Client: The target is an HD domain-containing protein from Heliobacteriaceae: MQLHADQERKLSKNEMLYCSERRRPYVGHLLAVASMLIECGRPEEEVIAALLHDAVEDQGGRAMAEKIASLFGQDVRDLVLECSDADDTPKPPWLERKQKYLAHLEEASTGALYVSLADKIHNGRSLLHDIERYGEEVWSRFHATKEQTLWYYDEFSKVIRRRLPDEVLVREVTQIVKELHRISSLK

The starting antibody Fv, numbered sequentially along each chain, is: VH: QVQLVQSGAEVKKPGSSVKVSCKASGGIFIIHAYSWVRQAPGQGLEWMGGIIPEFGITNYAQKFQGRVTITADESTSTAYMELSSLRSEDTAVYYCARLKSYGEGGYSLDEYYPDIWGQGTTVTVSS VL: QSALTQPASVSASPGQSITISCTGTSSDIGGYGYVSWYQQHPGKAPKLLIFDVDQRASGVSHRFSGSKSGNTASLTISGLQAEDEADYYCASSSSSTPIVFGTGTKVTVL

Co-folded model of the target and the binder:
């Protein structure tokens, strides 16, 4: 089955990259993550992995991973897999998935840590922006509760601080987590 | 409460197009994702496609690719589905649904499931 | 796109339990697909019963439970009641289609 054929069309469609009428185009997320890695002086493989980091999780697991290896090499494929809480095993409940991902992150390569860090910073900034703009209804977007989401950000920040203790960018995710707790408690 | 209210029944001729609306109330339209699902008489549910308006993402089932267009209008809190080149087998009830994410609000509709459904719109295609 | 396979019908007497199967492949239910279940009474829109394999939606009776094993998801209705007579659909994602429904099961309460 060619899941990646449909998802290649999404990945390769230039109109998604240039859609000016959307509030926050998907390409904006990918470019923000890649930009943070470039500013940190990270190697090209990590930047490519950042541009592809949701492909396996969002678009079909093993088949997509092998396509990435074919096009960009195994180093890129391996980094993308390390950044994901999905693979070709059955998907467990949300909490178990996140616990498994966090445990994996404890063992991940430095490159995977950087991609994951940049991804979480951008997602966290976006969440803070949405909560400020739209209020508490933002939490109804997800089946995970507000408390589960805050727990996940807390645990992520703990792992990343242990694994990249000298990285200045880690301060940004720490500050995002503090701000998420603050804004969530005001109501 | 969140409600999805769809436009009324339509009777169409083969070869024409239909555009069904789905107005959301009781929530903030733009932060949610939406899908369209149809059901032919006596048949099961068939996913047609969906939209994540915040990220500008649409995805269509392969069967409908090229004939279906799904759009969203924040100013009226309304999602639309337009199906062109209608045939008699397009006679069905068309449902909109608001989706909920299993994840962190991902960029792919495979992270979502239908949560809240509209009442349905009957489209009849006959000569 | 392939629909997920469900039995066409299941019947039982009030008070009994029934189980509705939903069989897919390693590319959907058996792989990385989530599972949700919907109840549809005649002439009505579908209603979410179960999401994420086994989580009940708000307000859904504890008589409904879900599970998954291998390529098969199951919905169990215990203590069958007359109002449970409806059509039931599973849904998941697949490698080619973000949302795929099952073929549907008519439940008849005898």

Where is the site?

Consultant: The heavy chain meets target R24, K120 and the stretch from Y134 to H143, while the light chain reaches P90, K91 and R97. All structures and outcomes here are computed, not measured, and may be mistaken.

Client: With that design as the reference, is the heavy-chain F55L/G105L variant a tighter or looser binder?

Consultant: Neither; predicted affinity about matches the reference. In CDR-H2, leucine rests against target R24 as phenylalanine does, so the ring seems dispensable. L105 in CDR-H3 trades a faint contact with target F142 for packing on N123, without evident benefit.

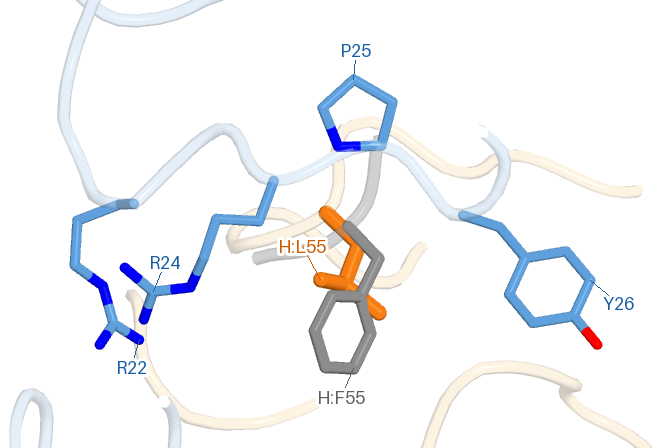
Heavy-chain F55L near target R24, with the old side chain gray, the new orange and target residues blue. Throughout, dashed lines are the polar contacts of just the one model drawn; some don't hold up in repeat predictions, and the text doesn't count them.

Client: How does heavy-chain I28H with light-chain S95E change affinity?

Consultant: It probably leaves it unchanged. Histidine preserves the CDR-H1 contacts with target Y134 and E137 and adds a hydrogen bond to E137. Light-chain position 95 has no lasting contact either way.

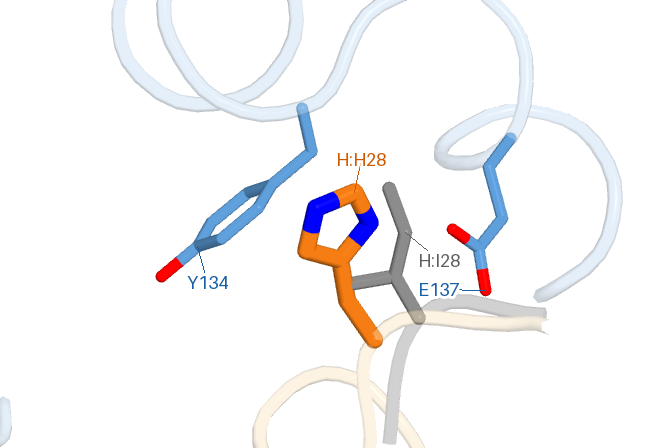
Heavy-chain I28H beside target Y134 and E137.

Client: Is light-chain I29F/Y32S harmful or helpful to the complex?

Consultant: Very helpful, by prediction, and it becomes the reference. In CDR-L1, I29 has no steady partner, whereas F29 lies against target T89 and P90; proline offers a good surface for an aromatic ring. S32 gives up most of tyrosine's contact with target K91. The binder repositions, with light-chain G33 bonding to K91 backbone to backbone, V35 meeting P90 and D52 meeting P93. This trial cannot separate the two changes.

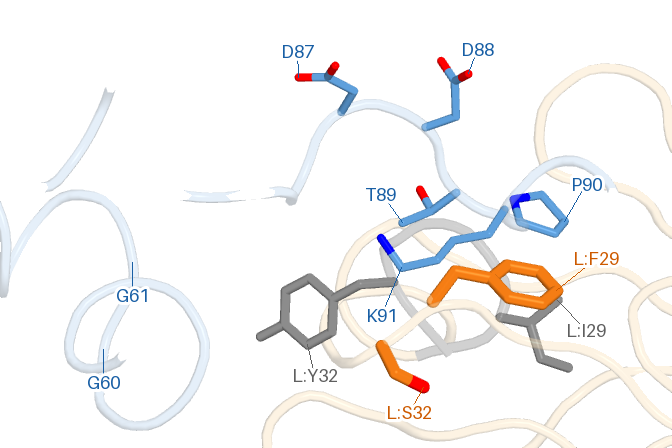
Light-chain I29F/Y32S near target T89, P90 and K91.

Client: Does heavy-chain P53I/E104D disrupt association?

Consultant: No, modelled association is essentially unaffected. Position 53 in CDR-H2 loses only a glancing contact with target R23. In CDR-H3, the shorter acid drops a hydrogen bond to target N123 but keeps the K120 salt bridge, which may suffice.

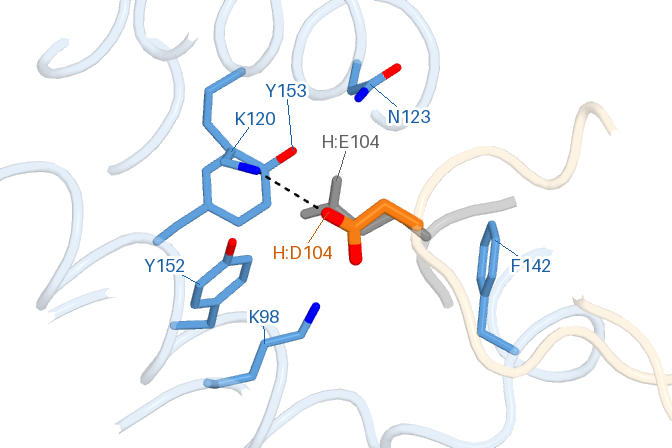
Heavy-chain E104D near target K120 and N123.

Client: Is heavy-chain G27D with light-chain V35T/F51Y tighter or looser?

Consultant: Much looser, as predicted. D27 puts an acid near target E137, and heavy-chain I28, H32 and R98 lose their bonds to it, suggesting repulsion. The more polar T35 loses valine's contact with target P90, while framework Y51 still meets H143. No single change can be blamed.

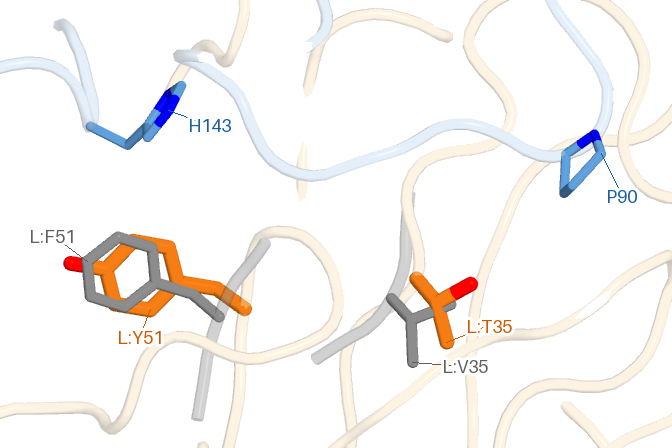
Light-chain V35T/F51Y beside target P90 and H143.

Client: How does heavy-chain G56M with light-chain D52N change affinity?

Consultant: It probably lowers it. D52 in CDR-L2 nestles against target P93, W94 and H143, bonds to the W94 backbone and pairs with R97. Neutral asparagine makes only a hydrogen bond to H143. M56 gains packing on target R23 and P25, but the binder shifts and heavy-chain K100 and Y102 lose contacts with H143. The missing charge is a plausible cause.

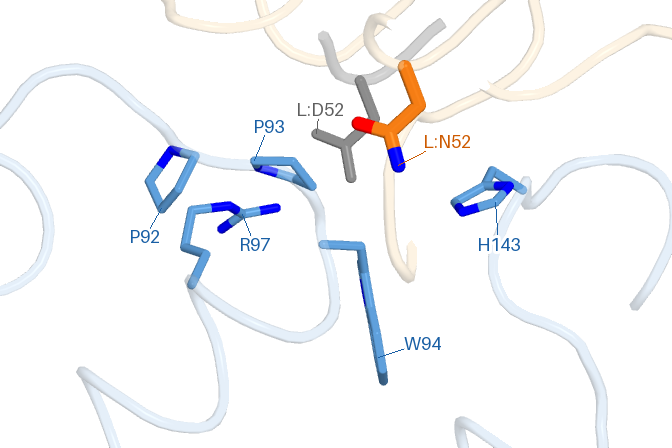
Light-chain D52N near target W94, R97 and H143.

Client: Is heavy-chain F55W with light-chain D52R harmful or helpful?

Consultant: Very harmful in the prediction. Tryptophan keeps target R24 and adds H122, S126 and Y26, but R52 holds none of aspartate's contacts, and the binder shifts. Target R97 would be expected to repel arginine. Both replacements of D52 point toward needing an acid, though neither comes alone.

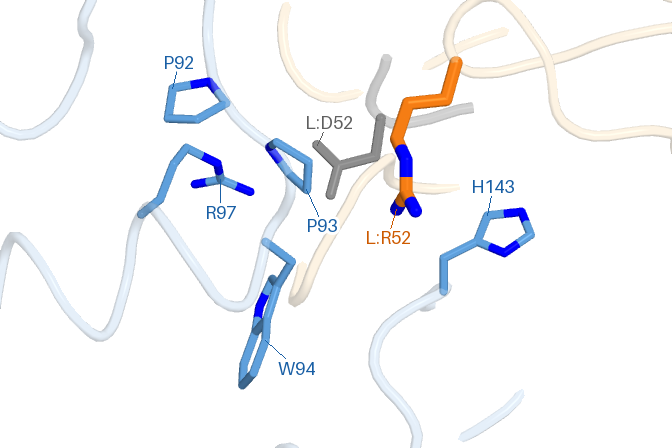
Light-chain D52R near target P93, W94 and R97.

Client: Does heavy-chain P53V with light-chain F29I disrupt association?

Consultant: Yes, predicted association is severely disrupted. V53 only grazes target R23, like proline. Restoring I29 loses target T89 and P90, and light-chain G33, Y34 and V35 lose contacts with P90 or K91. Since S32 remains, the ring probably underlies much of the earlier gain.

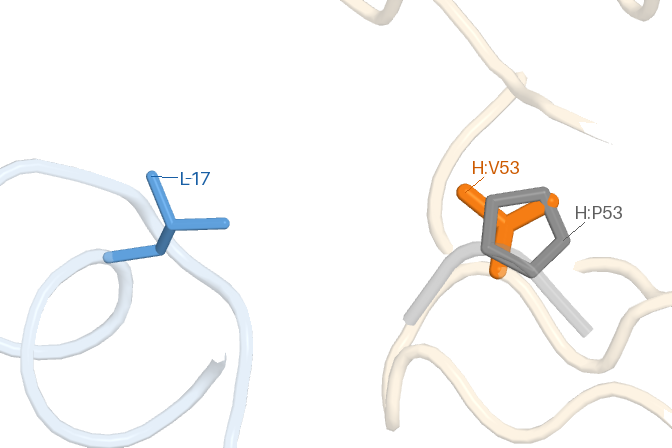
Heavy-chain P53V with target L17.

Client: Is heavy-chain F55L/E104L tighter or looser?

Consultant: Predicted to be looser. L55 again retains target R24. L104 exchanges the bonds to target K120 and N123 for nonpolar contact with T149 and Y152. With F55L and E104D each tolerated in earlier pairs, losing the acid is the likelier cause.

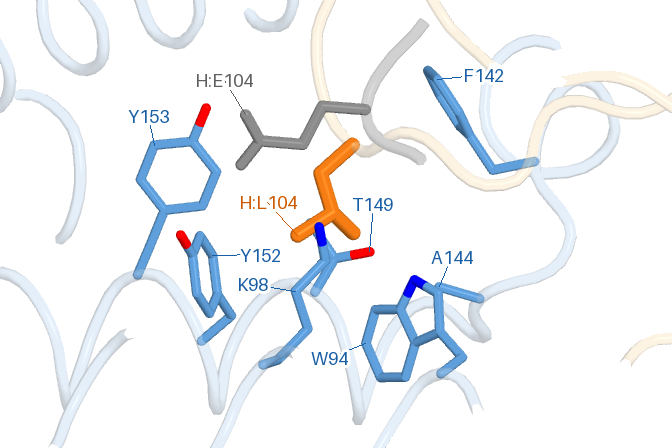
Heavy-chain E104L near target T149 and Y152.

Client: How does heavy-chain I28L with light-chain F29V change affinity?

Consultant: It probably lowers it sharply. L28 keeps isoleucine's contacts with target Y134 and E137. Valine, apparently too short, loses T89 and P90; the binder shifts, and light-chain V35 leaves P90 too.

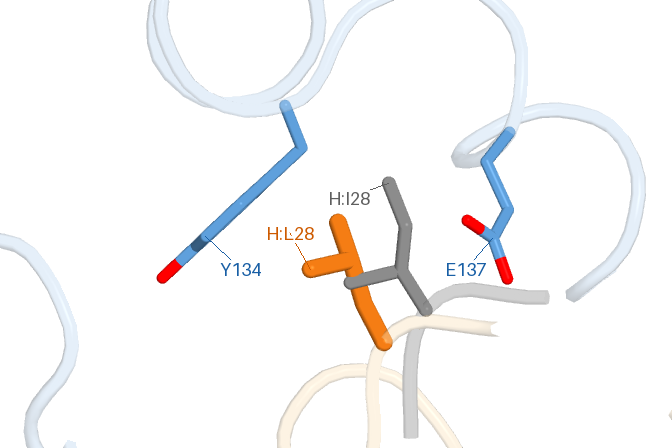
Heavy-chain I28L beside target Y134 and E137.

Client: Is heavy-chain F55Y/L99E/G103E harmful or helpful?

Consultant: Predicted to be helpful, so this is the new reference. G103 in CDR-H3 only brushes target F142, whereas E103 forms salt bridges with R97 and K98, despite nearby D85. Y55 trades packing on target R24 for several faint contacts, and position 99 still has no steady partner. The salt bridges are the likeliest explanation, though not isolated.

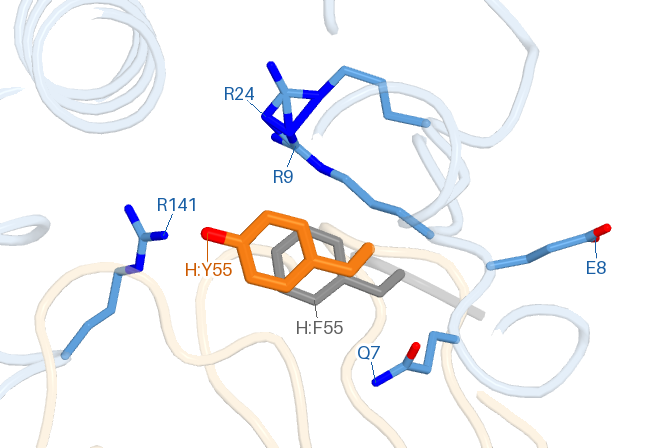
Heavy-chain F55Y near target E8, R24 and R141.

Client: Does heavy-chain G106A/D115E disrupt association?

Consultant: No, modelled association is promoted, and both changes carry forward. Neither CDR-H3 position holds the target before or after, so direct contacts do not explain it. Heavy-chain S101 and E104 now pack against target F142, perhaps through altered loop shape, while I31 loses its backbone bond to R141.

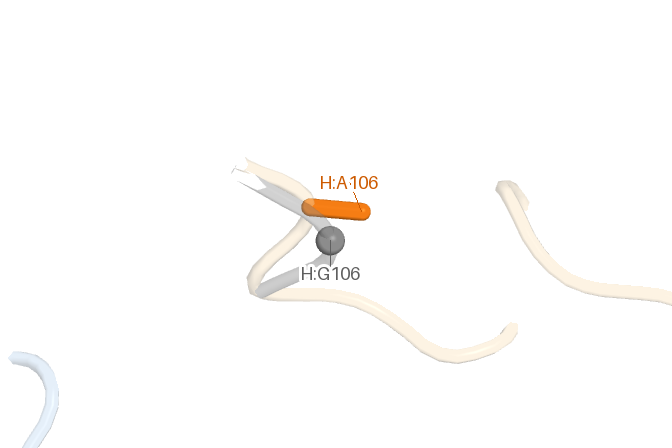
Heavy-chain G106A, with no target residue close enough to draw.

Client: Is heavy-chain E54R/E111N tighter or looser?

Consultant: Looser, by prediction. E54 in CDR-H2 pairs with target R24 and R141 and bonds to the R24 backbone; arginine trades all this for a salt bridge with D130. N111 removes an acid near target E57 and D58, but any relief apparently fails to compensate.

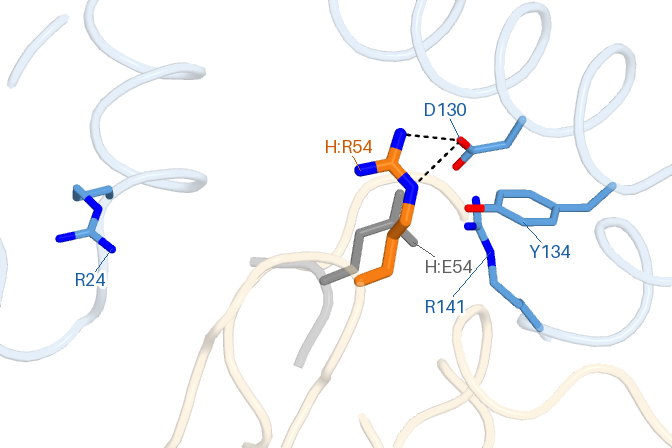
Heavy-chain E54R among target R24, D130 and R141.

Client: How does heavy-chain G27K/R98T with light-chain F29N change affinity?

Consultant: It probably lowers it greatly. K27 leans on target E137, which glycine only skims, but T98 loses arginine's salt bridge to E137, and heavy-chain H32 loses its bond there. N29 loses target T89 and P90. Either side could account for the drop.

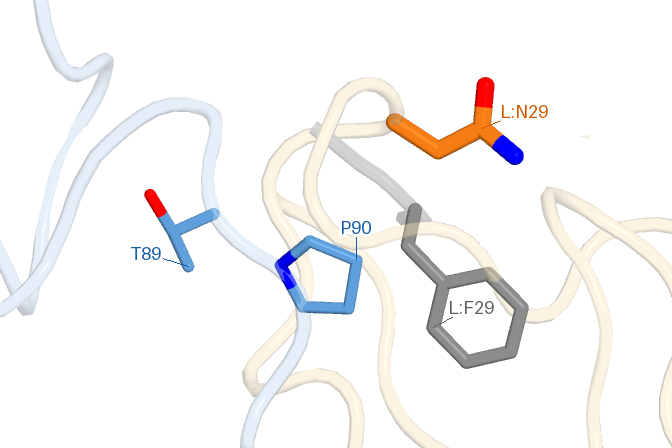
Light-chain F29N near target T89 and P90.

Client: Is heavy-chain S101I/Y102T with light-chain Y34E harmful or helpful?

Consultant: Predicted to be very harmful. I101 keeps serine's backbone bonds to target R141 and H143. T102 loses tyrosine's packing on H143 and its backbone bond to R97. E34 swaps packing on target K91 and R97 for an R97 salt bridge, and the binder shifts. Losing two aromatic surfaces may outweigh the new charge pair.

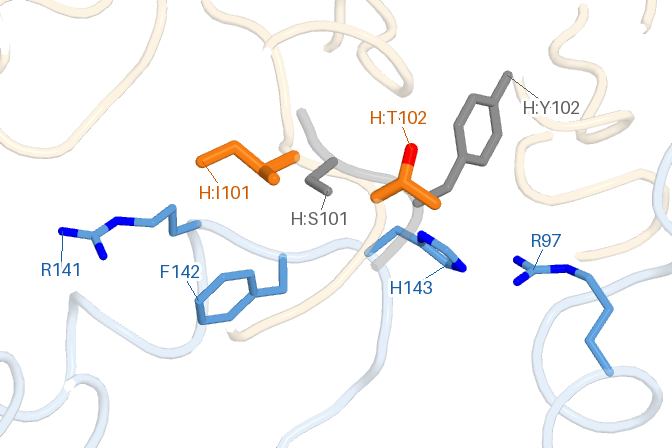
Heavy-chain S101I/Y102T near target R97, R141, F142 and H143.

Client: Which design is best overall?

Consultant: The one combining light-chain I29F/Y32S with heavy-chain F55Y/L99E/G103E/G106A/D115E, predicted to bind far better than the start, with a confidently modelled interface: VH: QVQLVQSGAEVKKPGSSVKVSCKASGGIFIIHAYSWVRQAPGQGLEWMGGIIPEYGITNYAQKFQGRVTITADESTSTAYMELSSLRSEDTAVYYCAREKSYEEGAYSLDEYYPEIWGQGTTVTVSS VL: QSALTQPASVSASPGQSITISCTGTSSDFGGSGYVSWYQQHPGKAPKLLIFDVDQRASGVSHRFSGSKSGNTASLTISGLQAEDEADYYCASSSSSTPIVFGTGTKVTVL

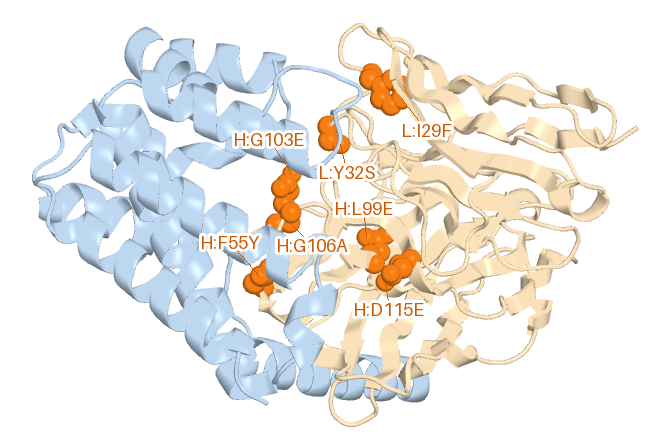
The final complex, with the target pale blue, the binder pale orange and changed side chains as orange spheres.

Client: What does this target want from a binder?

Consultant: The predictions favor an aromatic ring at light-chain 29 against target T89 and P90; every variant replacing it fares far worse. They also favor acids facing the target's basic residues: light-chain D52 at R97, heavy-chain E103 at R97 and K98, and heavy-chain E54 at R24 and R141. Heavy-chain 104 seems to prefer an acid too, although it finally contacts target F142 and Y153 rather than K120.

On evidence from combined changes, they favor keeping heavy-chain H32 and R98 at target E137, heavy-chain Y102 at H143, and light-chain Y34 and V35 at K91 and P90. Heavy-chain 28 and 55 appear more tolerant. They argue against adding an acid beside target E137, removing or reversing the favored charges, and shrinking the aromatic side chains at light-chain 29 and 34 or heavy-chain 102.